# Substitutions in a nanobody against a DUF2249 protein

The target is a bacterial DUF2249 domain-containing protein.

Target sequence: MQLIPENAQKVDVEGATVDFYKFEKDGITYYAFDTSRCGPPEPMVNAMAGLKLITAPNVKLIMINHKMPMGLLNKIEENYDIEKEELPDGRVKLVFSYRPGKSEEANLNDSSCHG

Starting nanobody, numbered sequentially along the chain: EVQLVESGGGLVQPGGSLRLSCAASGFKGGWYVLGWFRQAPGQEREFVALILTGLGVIDYSDSARGRFTISRDNAKNTVYLQMNSLKPEDTGVYFCAAIQIVAGGSAQLYVYWGQGTQVTVSS

All structures and binding effects described here are computed predictions, not measurements.

## 1. T53P

For binding to the target, T53P in CDR2 is predicted to be beneficial relative to the starting nanobody. Thr53 rests against target Cys113, whereas Pro53 has no lasting partner, and binder Phe27 also loses contact with Cys113. These losses do not explain the gain, although proline may help by restricting the loop's backbone. This mutant becomes the reference, the design on which further substitutions are made and judged.

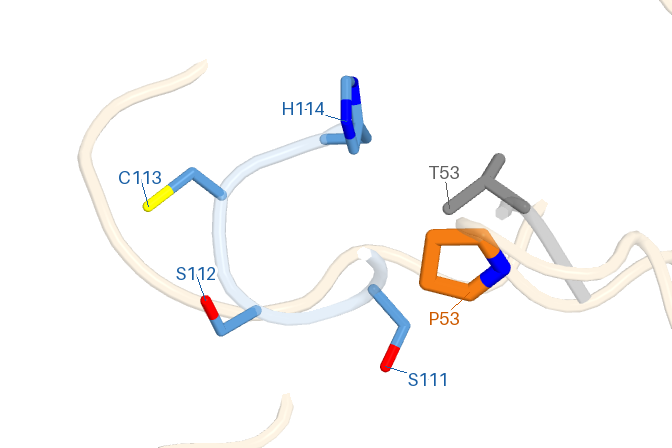
T53P, with the old side chain gray, the new one orange, and target Ser111, Ser112, Cys113 and His114 blue. Throughout, dashed lines are the polar contacts of just the one model drawn; a bond that most other predictions lack is treated as absent in the text.

## 2. A107I

According to the structural model, A107I in CDR3 decreases binding. Ala107 lies against target Gly15 and shares a backbone hydrogen bond with target Ala16. Ile107 keeps neither interaction, suggesting that a branched side chain prevents this close approach. A new contact between binder Leu52 and target Val45 does not compensate, and Ala107 stays.

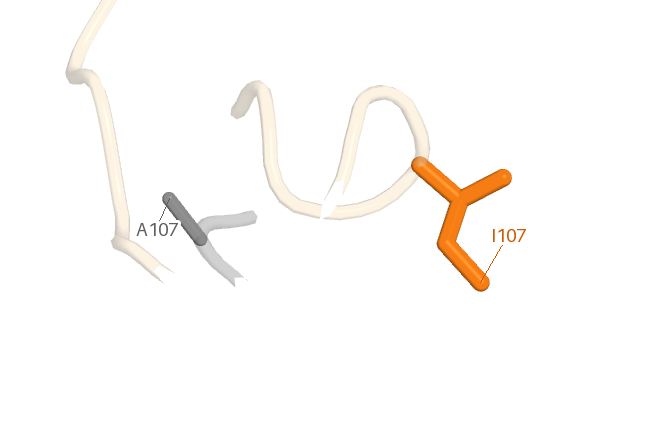
A107I, with the old binder laid onto the new pose and no target residue near enough to draw.

## 3. P53Q and L109H

Introducing P53Q and L109H greatly decreases predicted affinity. In the reference, Pro53 has no steady contact, while Leu109 in CDR3 packs against target Thr17, Pro41 and Glu42. The mutant cannot be placed reliably on the target. Loss of the leucine's packing is a plausible cause, but the two effects cannot be separated. Neither substitution is kept.

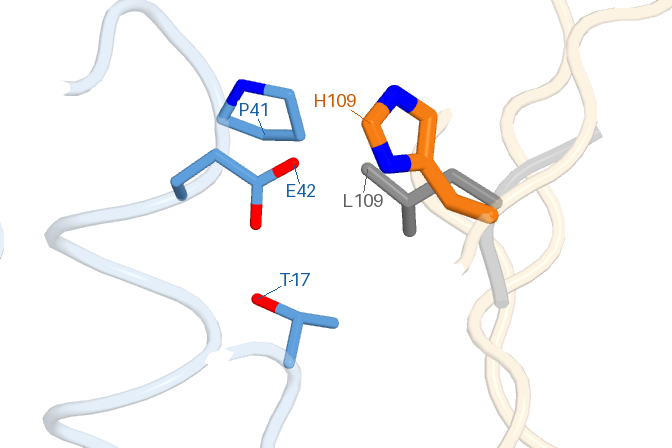
L109H beside target Thr17, Pro41 and Glu42.

## 4. G54K

G54K in CDR2 pushes predicted binding downward. Gly54 only grazes target Asp110 and Ser111, whereas Lys54 reaches the helical target residue Met48. Binder Trp31 gains contact with target Val45, but binder Leu109 loses target Pro41. Accommodating a long, charged side chain here may therefore disturb packing elsewhere. Gly54 is retained.

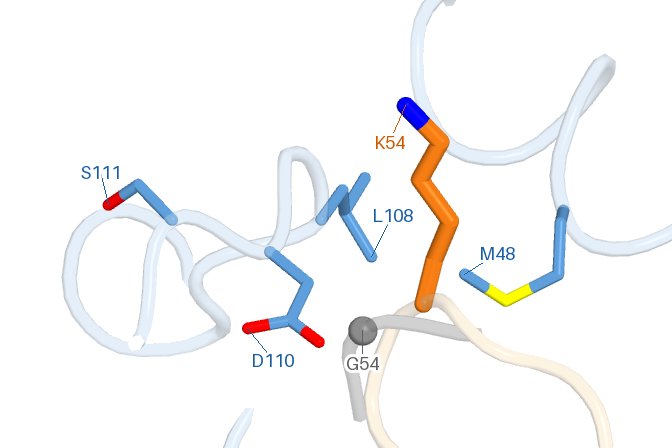
G54K among target Met48, Leu108, Asp110 and Ser111.

## 5. L50P

The L50P mutant is expected to bind far less tightly than the reference. Leu50 in CDR2 covers target Pro40 and Pro41, and with proline in its place no dependable complex emerges. Proline has less reach and no backbone amide hydrogen, so it may both remove nonpolar packing and distort the binder. Leu50 stays.

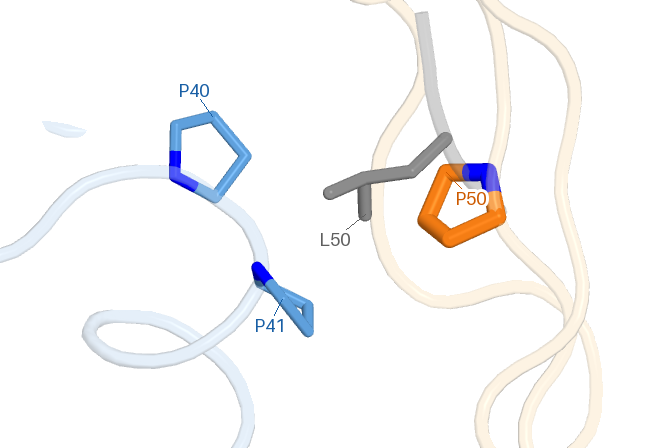
L50P next to target Pro40 and Pro41.

## 6. S106L

Engineered into the reference, S106L in CDR3 greatly tightens modelled binding. Ser106 merely brushes target Ala16, but Leu106 packs against Thr17 and Val18 in the same target loop. The longer side chain probably buries surface that serine cannot reach. This mutant, carrying T53P and S106L, becomes the reference.

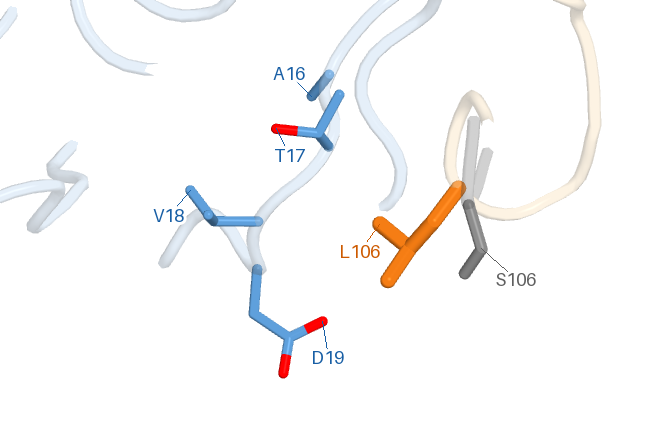
S106L alongside target Ala16, Thr17, Val18 and Asp19.

## 7. W31K and L109Y

For binding, W31K with L109Y is predicted to be very harmful. In the reference, Trp31 in CDR1 meets target His114, and Leu109 meets target Thr17 and Pro41. The mutant's position is too uncertain to assign contacts. Trading an aromatic ring for a charge, crowding the leucine's site, or both could be responsible. The reference stands.

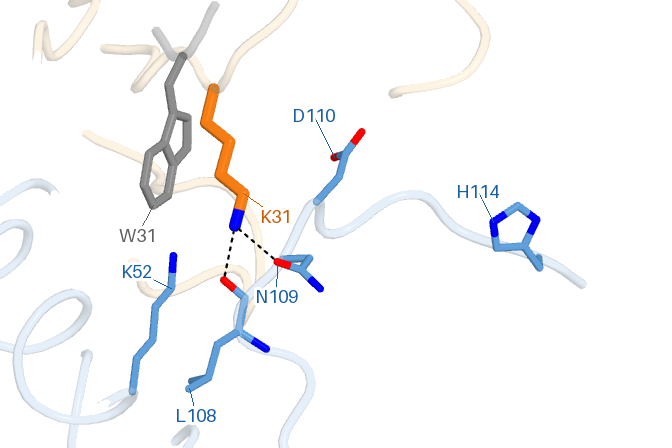
W31K with target Lys52, Leu108, Asn109, Asp110 and His114.

## 8. G105T

In the model, G105T in CDR3 leaves binding essentially unaffected. Gly105 has no persistent partner, and Thr105 only skims target Asp12, while binder Leu52 gains contact with target Val45. The position seems too peripheral for threonine to matter, and the substitution is not carried forward.

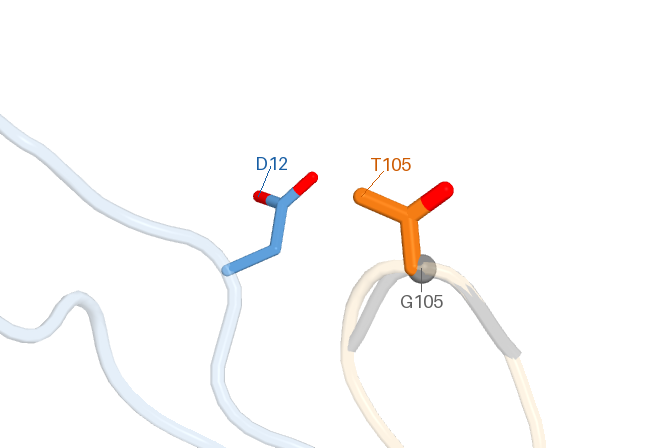
G105T near target Asp12.

## 9. I58T and I101V

Introducing I58T in CDR2 and I101V in CDR3 increases predicted affinity. Ile58 lightly touches target Gly71, and Thr58 adds equally faint contacts with target Met44 and Leu72. Shortening Ile101 to valine reduces its packing on target Val45 to a graze. Meanwhile, binder Trp31 gains contact with Val45, and binder Leu55 loses target Met48.

This reshuffling offers no clear explanation, and neither substitution can be credited alone. Both join T53P and S106L in the new reference.

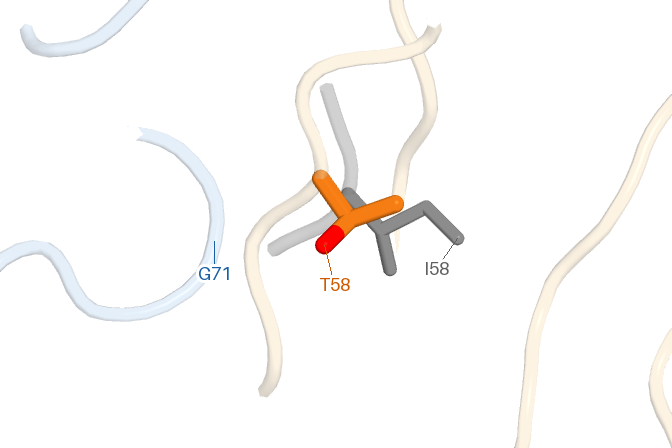
I58T beside target Gly71.

## 10. G56D

G56D in CDR2 moves predicted binding neither up nor down appreciably. Both glycine and aspartate make only marginal contact with target Lys75, and no salt bridge appears despite the opposite charges. Binder Leu55 regains target Met48 without evident benefit. The reference keeps Gly56.

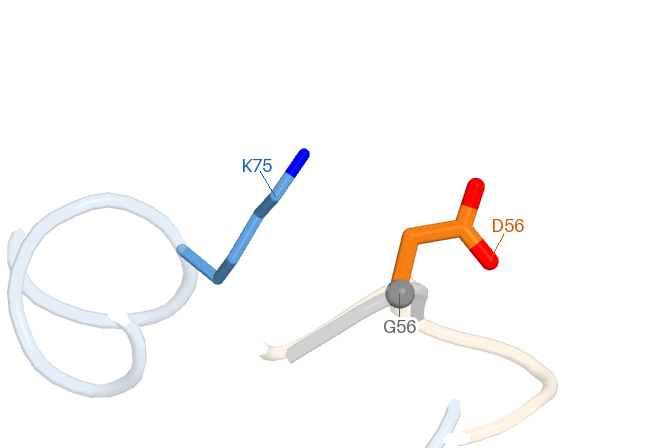
G56D near target Lys75.

## 11. G54R

The G54R mutant is predicted to bind much less tightly than the reference. Where Gly54 hardly reaches target Asp110, Arg54 packs against target Asn109 and Asp110 and hydrogen-bonds to the Asn109 backbone. However, the binder shifts: its Trp31 leaves target Ser111, and its Leu106 leaves target Thr17 and Val18. As with lysine, a long cationic side chain appears to gain local contacts at the expense of CDR3 packing. Gly54 stays.

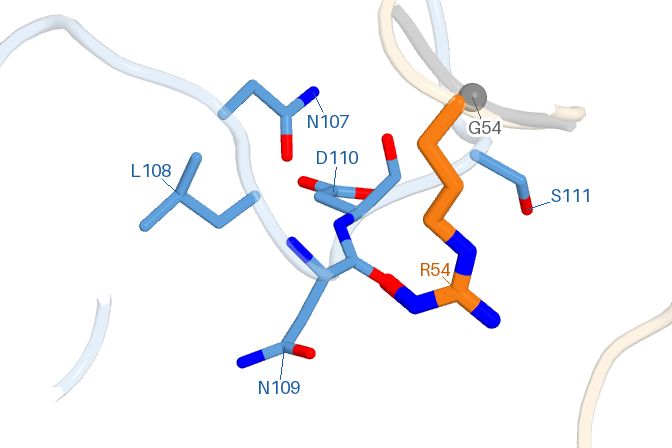
G54R along target residues Asn107 to Ser111.

## 12. V33L and T58N

Built into the reference, V33L and T58N loosen modelled binding. Leu33 in CDR1 keeps valine's contact with target Pro41 and adds target Val45. Asn58 retains threonine's faint contacts and also brushes target Lys75. Added contacts do not account for the decline, which could arise from either substitution, and neither is kept.

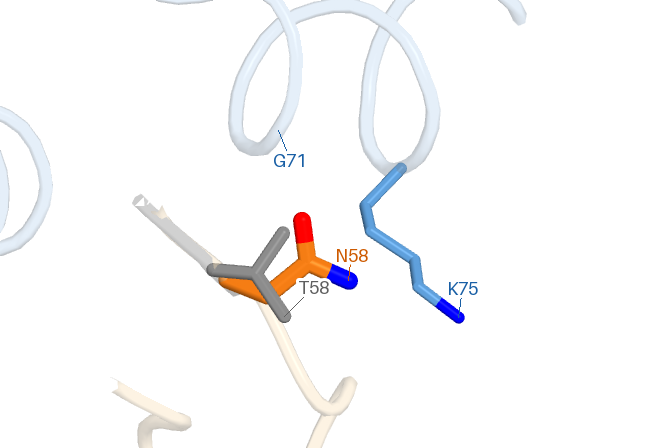
T58N with target Gly71 and Lys75.

## 13. K28S and G54T

For binding, K28S with G54T is predicted to be of little consequence. Ser28 in CDR1 gives up lysine's glancing contact with target Cys113. Thr54 packs against target Met48 and Leu108, where glycine only grazes Asp110. A small neutral residue seems tolerable at position 54, although opposing effects of the pair could cancel. The reference is unchanged.

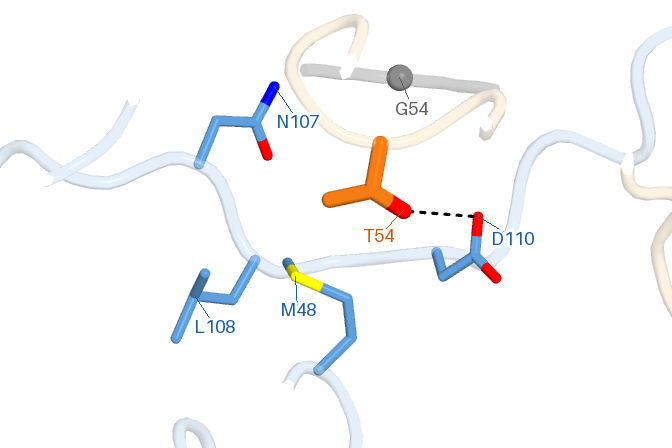
G54T among target Met48, Asn107, Leu108 and Asp110.

## 14. L52F

According to the model, L52F in CDR2 decreases binding. Leu52 sits against target Met44, while Phe52 also reaches target Pro41 and Met48. The broader contact does not explain the loss; the rigid ring may fit this nonpolar surface less comfortably than leucine does. Leu52 is retained.

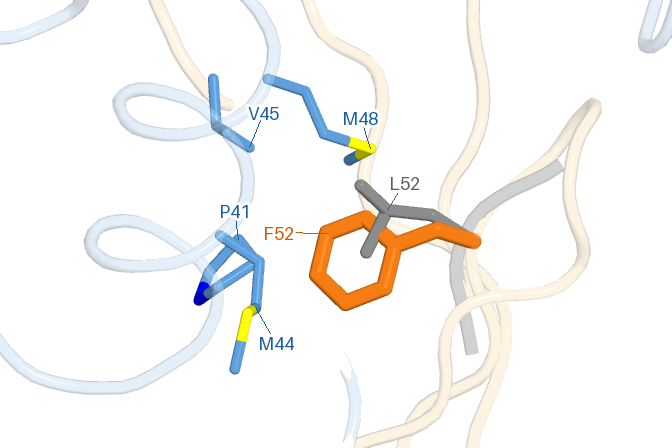
L52F facing target Pro41, Met44, Val45 and Met48.

## 15. K28M and V57D

Introducing K28M and V57D sharply decreases computed affinity. Lys28 is marginal to the interface, but Val57 in CDR2 nestles against the helical target residues Met44, Leu72 and Lys75. No trustworthy arrangement is found for the mutant. The cost of burying a carboxylate beside methionine and leucine is a likely cause, though V57D is not tested alone. Both substitutions are dropped.

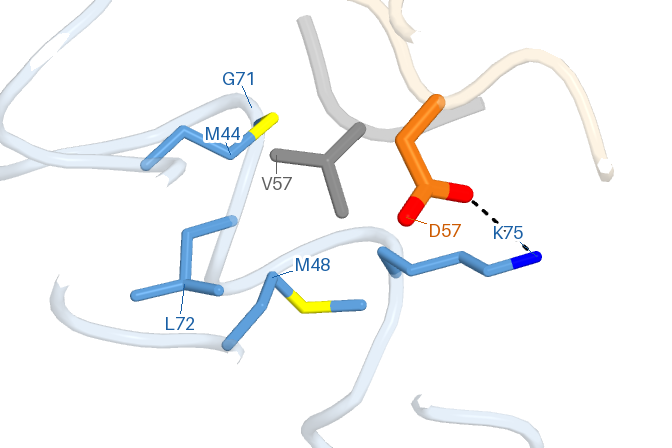
V57D with target Met44, Met48, Gly71, Leu72 and Lys75.

## 16. L106R

L106R leaves predicted binding about where it is. Arg106 preserves leucine's packing on target Thr17 and Val18, adding a hydrogen bond to the Thr17 backbone and a salt bridge with target Asp19. The shared packing thus seems to be what matters, while the polar bonds may only repay the cost of removing water from the charge. Leu106 stays.

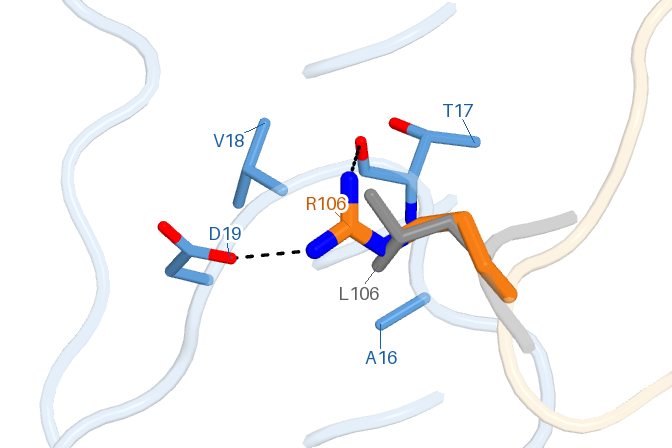
L106R alongside target Ala16, Thr17, Val18 and Asp19.

## 17. L52M and I99R

The mutant carrying L52M and I99R is expected to bind far less tightly than the reference. In the reference, Leu52 contacts target Met44, and Ile99 in CDR3 contacts target Pro41; the mutant's contacts cannot be established. Placing a large charged group against the proline is the more drastic change, but methionine may also contribute. Neither is adopted.

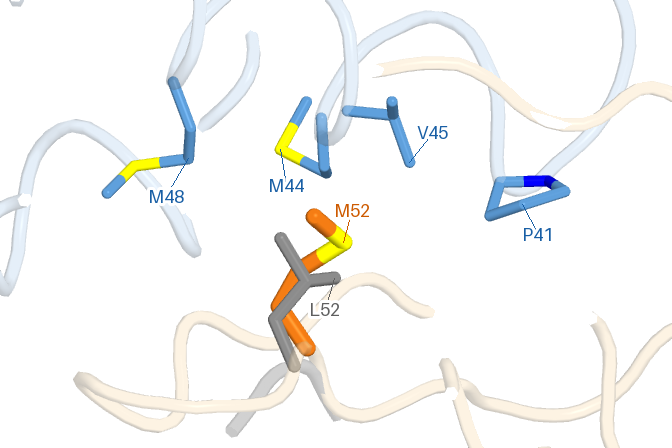
L52M, laid onto the reference pose, with target Pro41, Met44, Val45 and Met48.

## 18. V33E

Engineered into the reference, V33E greatly loosens predicted binding. Val33 packs against target Pro41, whereas the glutamate mutant has no well-defined placement. This single substitution suggests that a negative charge is poorly tolerated against the nonpolar proline ring. Val33 stays.

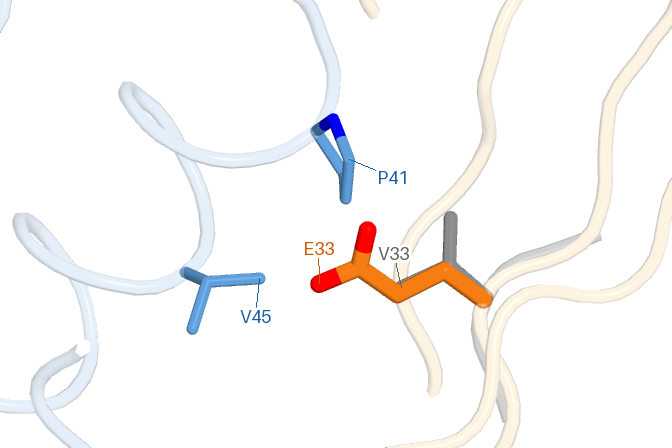
V33E, laid onto the reference pose, with target Pro41 and Val45.

## The final design and what the target favors

The best design is mutant 9, which carries T53P, I58T, I101V and S106L. It is predicted to bind far better than the starting nanobody, and its interface is modelled with confidence.

Final sequence: EVQLVESGGGLVQPGGSLRLSCAASGFKGGWYVLGWFRQAPGQEREFVALILPGLGVTDYSDSARGRFTISRDNAKNTVYLQMNSLKPEDTGVYFCAAIQVVAGGLAQLYVYWGQGTQVTVSS

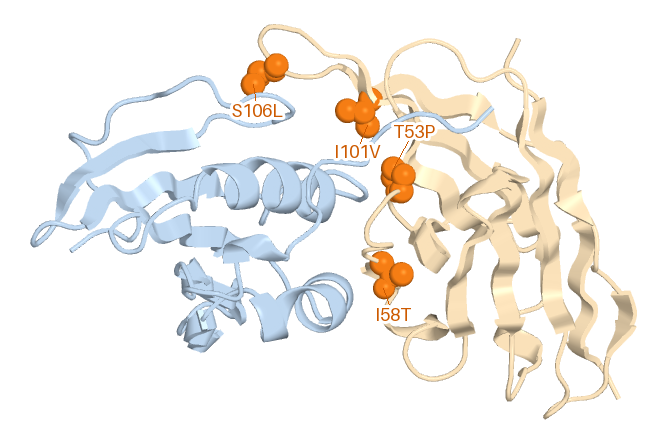
The final complex, with the target pale blue, the binder pale orange and the side chains that differ from the start as orange spheres.

The predictions favor a nonpolar cover for target Pro40 and Pro41, supplied by binder Val33, Phe47, Leu50, Ile99 and Leu109, with the moderately sized Leu52 and Val57 against the target helices. Along the target loop from Gly15 to Val18, they favor a small residue at binder position 107 and one long enough to pack at 106, either leucine or arginine. Binder Asp59 and Tyr60 make a salt bridge and a backbone hydrogen bond, respectively, with target Lys67, although no mutant tests them.

The predictions also favor binder Pro53 and the pairing of Thr58 with Val101, for less evident reasons. They argue against charges facing the target's nonpolar patch and, in the binder, against proline at 50, phenylalanine at 52, long cationic side chains at 54 and isoleucine at 107. Extra contacts alone are a poor guide, especially when they displace existing CDR3 packing.